The target is a PIN domain-containing protein from Archaea.

Target sequence: MKVNKVILDTNALLIPGKKGGRDIFSDLEHFLGSYDALIPSFVADEVRKLSETGRGQTKTAAKLALNQIIPKARLVEVDKGQRTVDSAILAFAQKSGAYVYTNDRGLRDRAKKRNILTIYISQKKYPKKSRHPKA

Starting nanobody, numbered sequentially like the target: QVQLVESGGGLVQPGGSLRLSCVASGFTVSEASMNWFRQAPGKEREFVAGVYSGSGKTYYADSVKGRFTVSRDDAKNTVYLQMNSLKPEDTGVYYCKRGGTYRGGELWGQGTQVTVSS

Here is the predicted structure of the unmutated complex.
Amino acid sequence: MKVNKVILDTNALLIPGKKGGRDIFSDLEHFLGSYDALIPSFVADEVRKLSETGRGQTKTAAKLALNQIIPKARLVEVDKGQRTVDSAILAFAQKSGAYVYTNDRGLRDRAKKRNILTIYISQKKYPKKSRHPKA
Amino acid sequence: QVQLVESGGGLVQPGGSLRLSCVASGFTVSEASMNWFRQAPGKEREFVAGVYSGSGKTYYADSVKGRFTVSRDDAKNTVYLQMNSLKPEDTGVYYCKRGGTYRGGELWGQGTQVTVSS
């Protein structure tokens, strides 16, 4: 049975610790079945920064992610180089064949242009899979 | 069969040292991130230290930085946790965990007891 790979972005990692927080791993299992959650090192670094310099609910969610969420995923060292965080996520997704879990509409739109599938959570608590035209 | 087996726990005085081992079988340890957790009585399991997949870059909870060192020996398919300057608050059951939500669920070891008391 094929195991789907899913890259978690920073905002996805903050979901469990925010108001109305969700268990993103249960949602991913429901939607994908078996999956392997990947966290690139530059995403983990961004969460660490938020846990130190963030404010309010964001700081609390980042600390929860560092202690409870990130260690349950597969952390992969990835050299972002001079790319933006979003560009590095897309490059890693394309290289690895992974889905991208993100609620960022801009990142989802960019992923669609590159035929990268995304997963996101709507306000109605249901994960949705993006649809891409076949090339 | 995939499994993780921890060893090296014991009773130690404050300020002492212990080295925990986590031997992996059924998979190549360098192809996964590997993490140490601990659970004190009456508390939830908490992250301690880990190593990235591939590169072996390490990362630590704030409470153990500078005192604990995680390492990976790829030839022995083993992850270590060197614990120095131990404090009573380090007492708990230490678990090794393979990173990732993988087919068949989470992979945890059985745990090894560490007790720090005078």
């Amino acid at each position: 049975m094929k195991v789907n790979k899913v890259i978690l972005d920073t905002n996805a990692l903050l979901i469990p610790g925010k108001k109305g927080g969700r268990d993103i791993f249960s949602d991913l299992e429901h939607f994908l079945g078996s999956y392997d959650a990947l966290i690139p090192s530059f995403v983990a670094d961004e969460v660490r920064k938020l846990s130190e310099t963030g404010r309010g609910q964001t700081k609390t969610a980042a600390k929860l992610a560092l202690n409870q969420i990130i260690p349950k995923a597969r952390l992969v060292e990835v050299d972002k180089g001079q790319r933006t965080v979003d560009s590095a996520i897309l490059a890693f997704a394309q290289k690895s064949g992974a889905y991208v879990y993100t609620n960022d509409r801009g990142l989802r739109d960019r992923a669609k242009k590159r035929n990268i599938l995304t997963i996101y959570i709507s306000q109605k608590k249901y994960p949705k899979k993006s649809r891409h035209p076949k090339a | 069969q995939v499994q993780l087996v921890e060893s090296g726990g014991g009773l130690v005085q404050p300020g002492g040292s212990l080295r925990l081992s986590c031997v992996a079988s059924g998979f190549t340890v360098s192809e996964a991130s590997m993490n140490w957790f601990r659970q004190a009585p009456g508390k939830e399991r908490e992250f301690v230290a880990g190593v990235y997949s591939g590169s072996g870059k390490t990362y630590y909870a704030d409470s153990v930085k500078g005192r604990f060192t995680v390492s990976r020996d790829d030839a022995k398919n083993t992850v270590y946790l060197q614990m120095n300057s131990l404090k009573p608050e380090d007492t708990g059951v230490y678990y090794c965990k393979r990173g990732g939500t993988y087919r068949g669920g989470e992979l945890w070891g059985q745990g090894t007891q560490v007790t720090v008391s005078s």

All structures and binding outcomes here come from computer predictions, not from measurements.

## Round 1: N35K, Y102F

Under N35K and Y102F, predicted affinity fell sharply against the starting design, the first reference. Binder N35, in CDR1, had rested on target P71 and hydrogen-bonded to its backbone, while Y102, in CDR3, only grazed target Y35. The variant had no reliable pose, so its new contacts were unknown. Lysine may have been too long to replace that short amide, though Y102F could also have contributed.

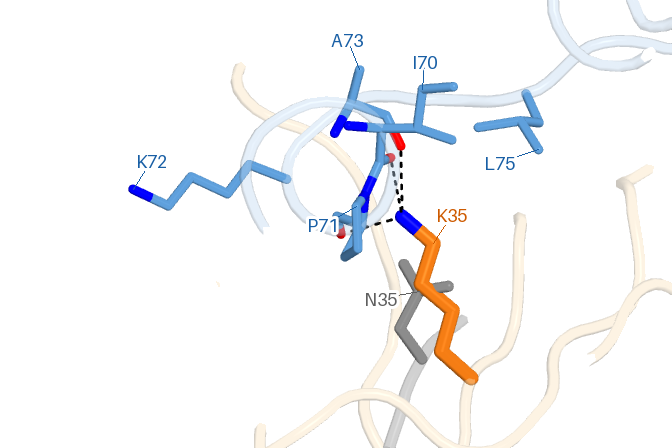
N35K near target I70, P71 and K72, with the old side chain gray, the new one orange and target residues blue. Throughout, dashed lines are the polar contacts of just the one model drawn; only those that persist from model to model count as bonds in the text.

## Round 2: S33D, Y52R, Y59F

When S33D, Y52R and Y59F were introduced, the modelled complex was much weaker, with no dependable pose. Binder S33, in CDR1, had hydrogen-bonded to the backbone of target A73 and L75. In CDR2, Y52 had covered target S41, L75 and E77, and Y59 also leaned on L75. Putting two charges around that leucine plausibly cost more than losing the Y59 hydroxyl.

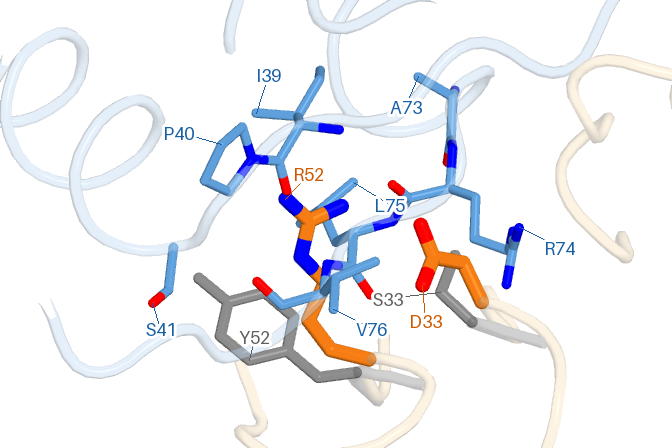
Y52R and S33D laid onto the earlier pose, near target S41, A73, R74 and L75.

## Round 3: N35L, G99A, T101F

With N35L, G99A and T101F applied, binding was expected to weaken greatly. Leucine is close to asparagine in size, but its side chain cannot hydrogen-bond to the target P71 backbone. In CDR3, G99 had skimmed target P71 through R74, and T101 had lain against target Y35. Both gained bulk, so crowding was possible, but no trustworthy pose emerged to show it.

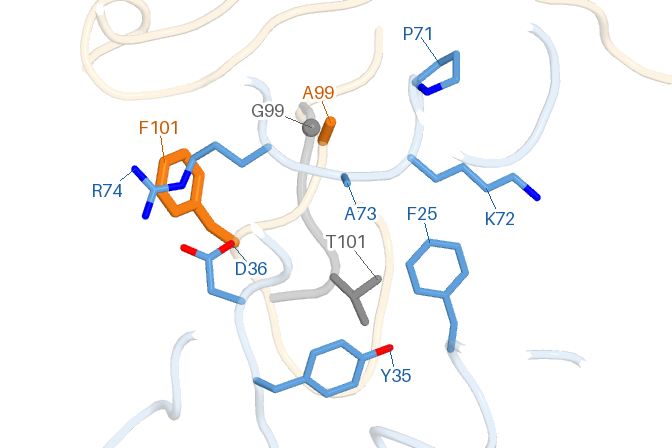
T101F and G99A laid onto the earlier pose, near target Y35, D36, K72 and R74.

## Round 4: S33L, T101S

In simulations, the variant with S33L and T101S bound far less favorably than the reference and could not be placed reliably. T101S merely removed a methyl group beside target Y35. S33L looked more disruptive, replacing the hydroxyl that bonded to the target A73 and L75 backbone with a larger, greasy group. Alongside round 2, this suggested that position 33 needed a small hydrogen-bond donor, although neither round changed it alone.

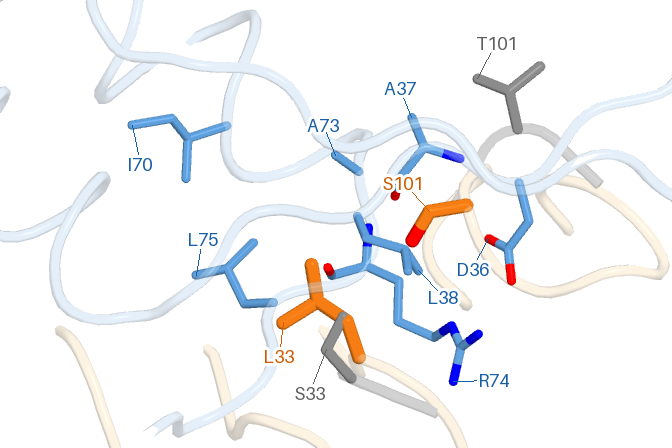
T101S and S33L laid onto the earlier pose, near target D36, A73, R74 and L75.

## Round 5: G100N, T101W

Under G100N and T101W, computed affinity dropped steeply, and the pose became uncertain. Binder G100, in CDR3, had formed a backbone-to-backbone hydrogen bond with target K72. Glycine permits close approaches and backbone angles that other residues find difficult, so asparagine may have disturbed that bond. Tryptophan may equally have been too large for threonine's place against target Y35.

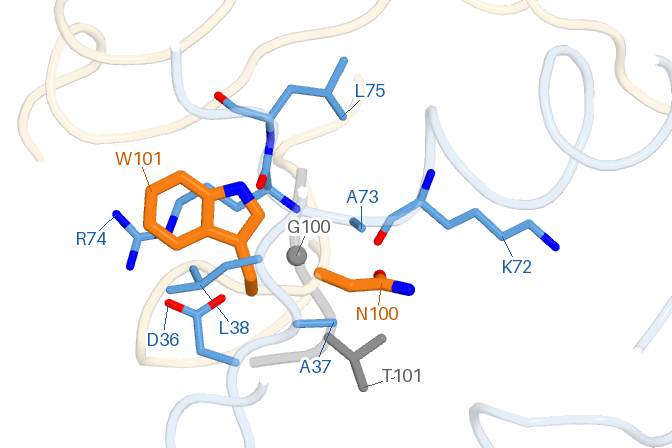
T101W and G100N laid onto the earlier pose, near target D36, A37 and K72.

## Round 6: A32E, K57R, G99D

When A32E, K57R and G99D were introduced, the predicted complex was far weaker and lacked a convincing pose. Binder A32, in CDR1, and G99 had both just brushed target R74, while K57, in CDR2, lay against target E77. Every new charge looked complementary on paper. However, acids replacing such tiny residues need room and must shed water, which may have outweighed the attraction.

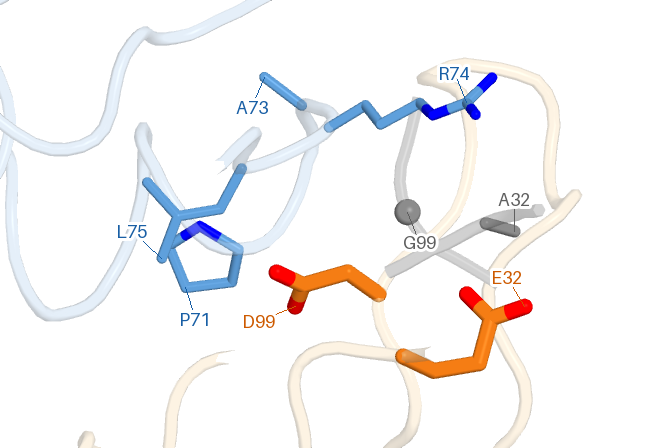
G99D and A32E near target P71, A73, R74 and L75.

## Round 7: N35I, K97S, G100A

With N35I, K97S and G100A applied, binding was predicted to weaken, though less severely than in earlier rounds. Isoleucine removed the amide that bonded to target P71. Serine shortened the CDR3 side chain that had lain along target K72, and alanine added a methyl where the binder backbone met that same lysine. All three affected one small patch, and without a firm pose their effects could not be separated.

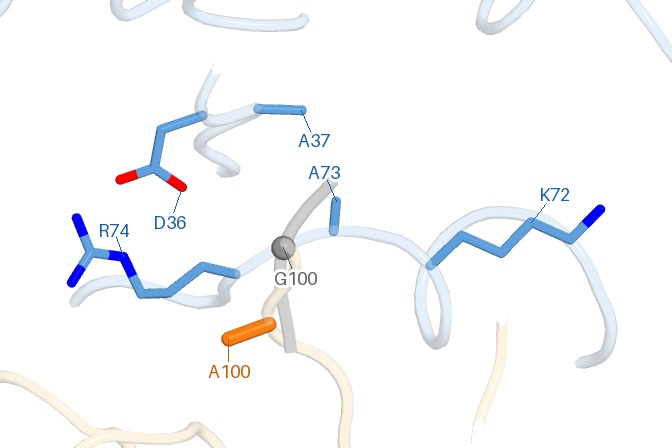
G100A near target D36, A37, K72 and A73.

## Round 8: N35G, K57R

In simulations, the variant with N35G and K57R bound far more favorably and became the reference. Binder K57 had simply rested against target E77, whereas R57 formed salt bridges with both D45 and E77. Arginine's broad guanidinium group is well suited to spanning two carboxylates. This also suggested that round 6 had suffered from its acidic swaps.

G35 gave up the contacts with target P71, so that hydrogen bond was dispensable here. Elsewhere, framework F37 gained packing on target K72, and binder Y102 paired its backbone with target Y35. Binder E31 and S33 lost contacts with target R74, as did framework F47 with target N67. The salt bridges were the likeliest source of the gain, but glycine may have helped the binder settle.

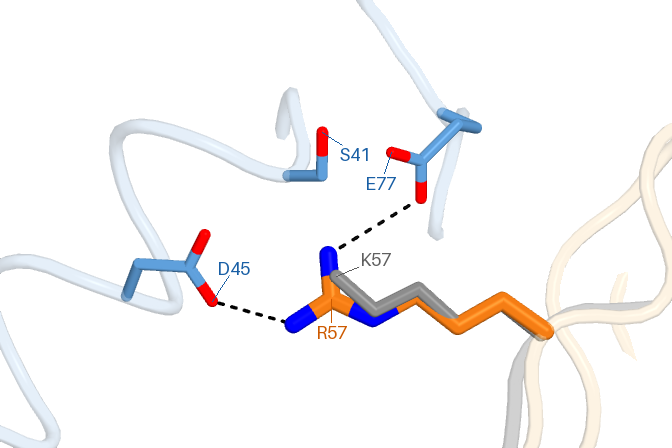
K57R near target S41, D45 and E77.

## Round 9: Y52N, R103I

Under Y52N and R103I, predicted affinity fell far below the reference, leaving no credible pose. Binder Y52 had been spread across target S41, L75, V76 and E77, a surface too broad for asparagine to cover. R103, in CDR3, had made only glancing contact with target E29 and Y35, so losing the aromatic ring seemed the likelier cause.

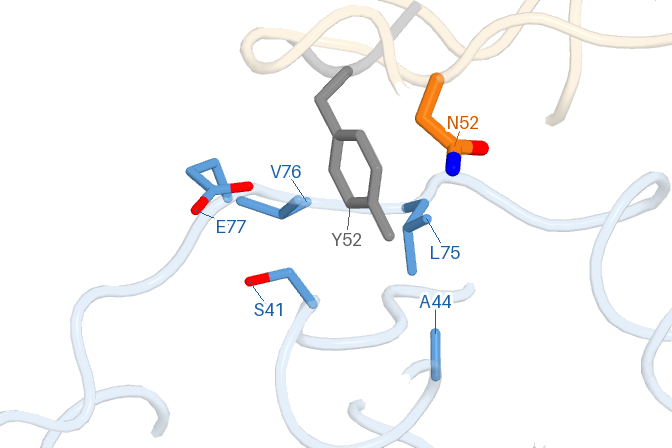
Y52N near target S41, L75, V76 and E77.

## Round 10: Y52E, Y102F

When Y52E and Y102F were introduced, the modelled complex was much weaker and its geometry unresolved. Glutamate removed the ring at position 52 and brought a negative charge toward target E77. Phenylalanine could in principle have kept both the packing and the backbone bond between binder Y102 and target Y35. Suspicion therefore fell mainly on position 52, without clearing Y102F.

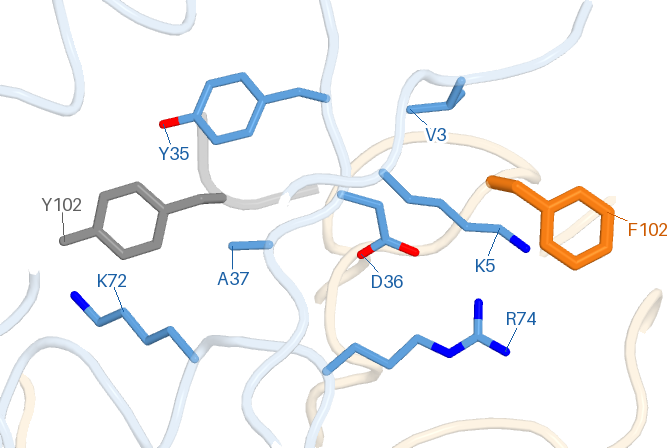
Y102F laid onto the earlier pose, near target Y35, D36, A37 and K72.

## Round 11: S55D, Y102H, R103K

With S55D, Y102H and R103K applied, binding was expected to weaken markedly, and no reliable pose was found. Binder S55, in CDR2, had sat against target E77, where aspartate would probably be repelled and might compete for binder R57. Histidine offered target Y35 a smaller, more polar ring than tyrosine. R103K kept the charge at a position that was only lightly engaged.

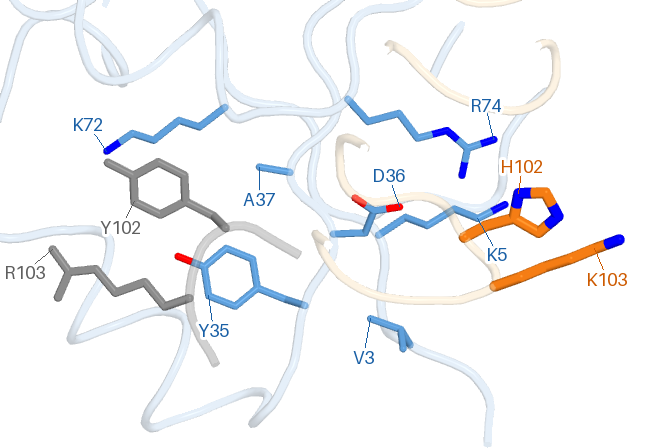
Y102H and R103K laid onto the earlier pose, near target Y35, D36 and A37.

## Round 12: Y59L, G105S

In simulations, the variant with Y59L and G105S bound far less favorably than the reference, with no settled pose. Binder Y59 had rested on target L75, and leucine may have lacked the reach or flat face to do likewise. G105, in CDR3, had no lasting target contact, so any effect there was presumably on loop shape. The contacts did not readily explain so large a loss.

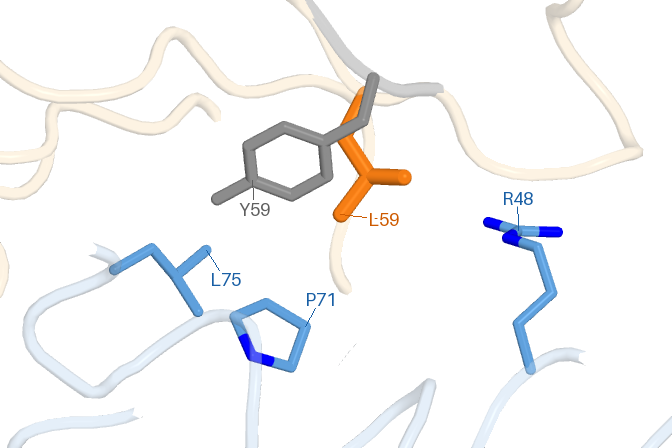
Y59L laid onto the earlier pose, near target R48, P71 and L75.

## Round 13: G35N, S53E

Under G35N and S53E, computed affinity rose, and this variant became the reference. Restoring binder N35 recovered the packing and hydrogen bond at target P71. In CDR2, S53 had hydrogen-bonded to the target L75 backbone. E53 kept the backbone-to-backbone bond, added a salt bridge to target R74 and lay against V76. Glutamate apparently had the length to reach the charge while its methylenes covered the valine. Binder T101 also gained a hydrogen bond to target D36. Either swap, or both, could have produced the improvement.

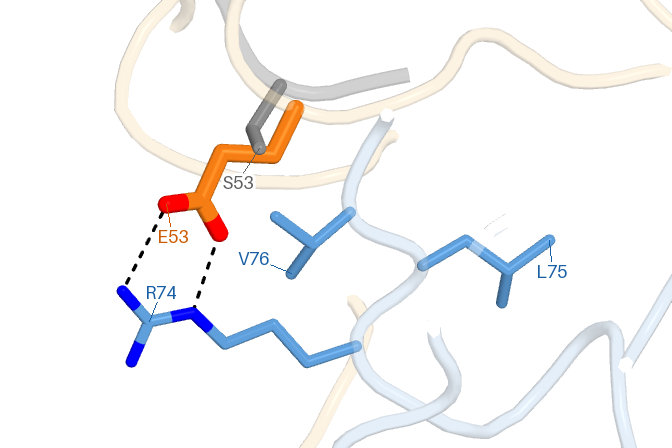
S53E near target R74, L75 and V76.

## Round 14: E31D, G56S, R103G

When E31D, G56S and R103G were introduced, the predicted complex was tighter, and all three were carried forward. Binder R103 had leaned on target E29. With that side chain gone, the backbones of G103 and G104 both hydrogen-bonded to target S34, suggesting that a more flexible CDR3 could nestle against this target loop.

In CDR1, E31 had only skimmed target R74, and D31 made no lasting contact. Neither did position 56, in CDR2, before or after. Binder Y59 gained packing on target P71, while Y52 lost V76. R103G offered the clearest explanation, but was not tested alone.

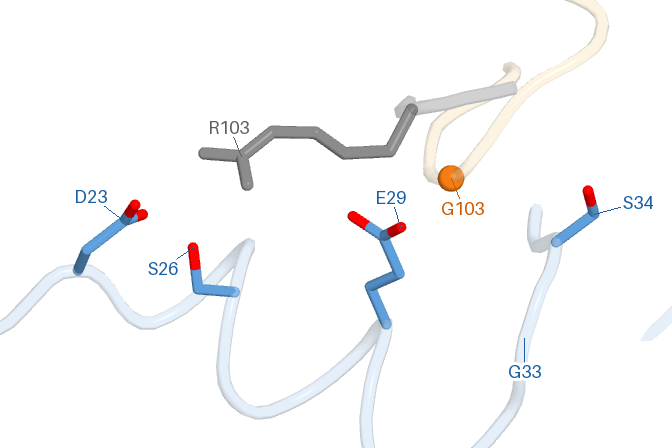
R103G near target E29, G33 and S34.

## Round 15: E53A, S56G

With E53A and S56G applied, binding was predicted to weaken greatly. Binder A53 kept the backbone bond to target L75, but lost the R74 salt bridge, the packing on R74 and V76, and a backbone bond to E77. Binder Y59 also left target P71. New contacts from binder D31 to target R74 and from Y52 to V76 did not compensate. Position 56 made no steady contact either way and had been glycine in earlier references, which pointed to the missing glutamate as the main cause.

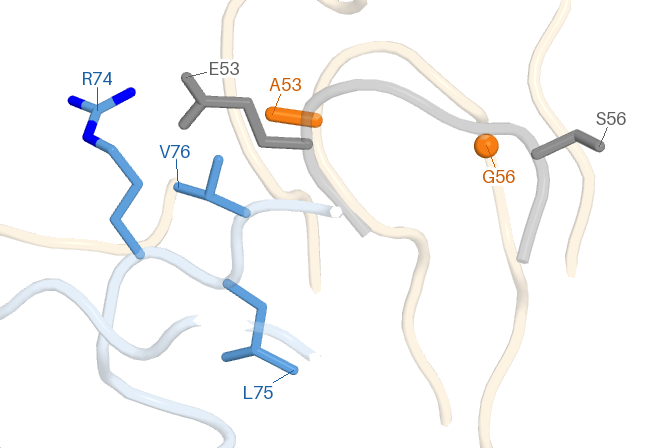
E53A and S56G near target R74, L75 and V76.

## Round 16: E53D, S55N, G99L

In simulations, the variant with E53D, S55N and G99L bound far less favorably than the reference and had no dependable pose. Aspartate kept the charge at position 53 but may have been too short to engage target R74 and V76. Asparagine replaced the hydroxyl that bonded to target E77, and leucine added bulk where G99 had skimmed target K72 through R74. Any of these could have mattered.

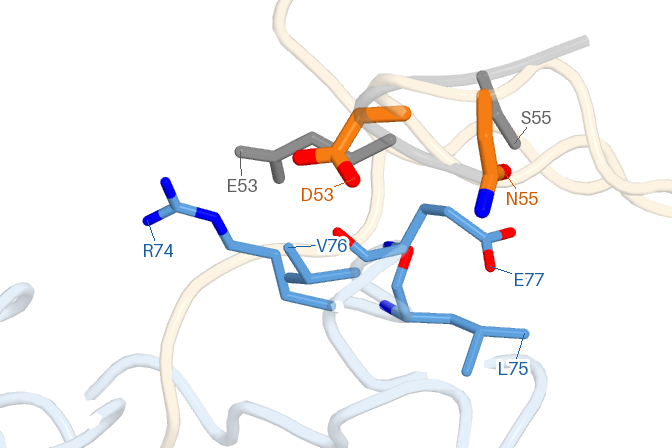
E53D and S55N laid onto the earlier pose, near target R74, V76 and E77.

## What the target favors

The best design came from round 14 and carried E31D, S53E, G56S, K57R and R103G. It had a confidently modelled interface and was predicted to bind far better than the start.

Final sequence: QVQLVESGGGLVQPGGSLRLSCVASGFTVSDASMNWFRQAPGKEREFVAGVYEGSSRTYYADSVKGRFTVSRDDAKNTVYLQMNSLKPEDTGVYYCKRGGTYGGGELWGQGTQVTVSS

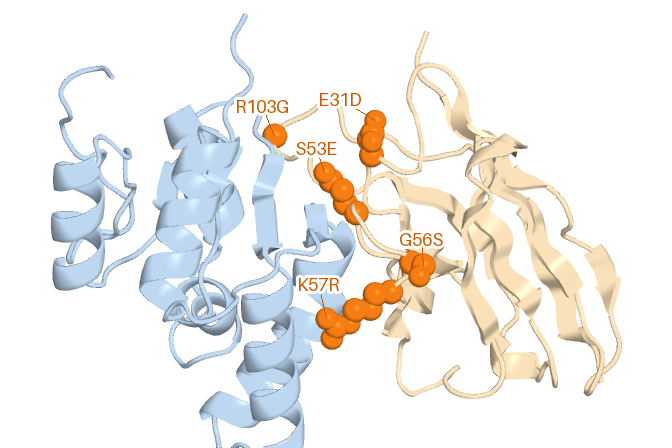
The final complex, with the target pale blue, the binder pale orange and side chains that differ from the start as orange spheres.

The predictions favored long, complementary charges in CDR2: arginine at 57 for target D45 and E77, despite nearby target R48, and glutamate at 53 for R74. They also favored keeping aromatic cover, with binder Y52 and Y59 on target L75 and framework F37 and F47 on P71. Small polar residues supplied hydrogen bonds, from binder S33 to the target A73 and L75 backbone, S55 to E77, and N35 to P71, although glycine was tolerated at 35.

In CDR3, the models favored a close backbone fit, with binder G100 bonding to target A37 and K72, and G103 and G104 to S34. Binder K97 held target K72, and T101 bonded to D36. Y102 nestled among target F25, Y35, A37, K72 and A73 and hydrogen-bonded to the I69 backbone.

The predictions argued against enlarging binder positions 33, 99 and 100, putting lysine or branched hydrophobics at 35, replacing Y52 or Y102, shortening E53, and placing acids beside target E77. Since every round combined swaps, these are trends rather than isolated effects.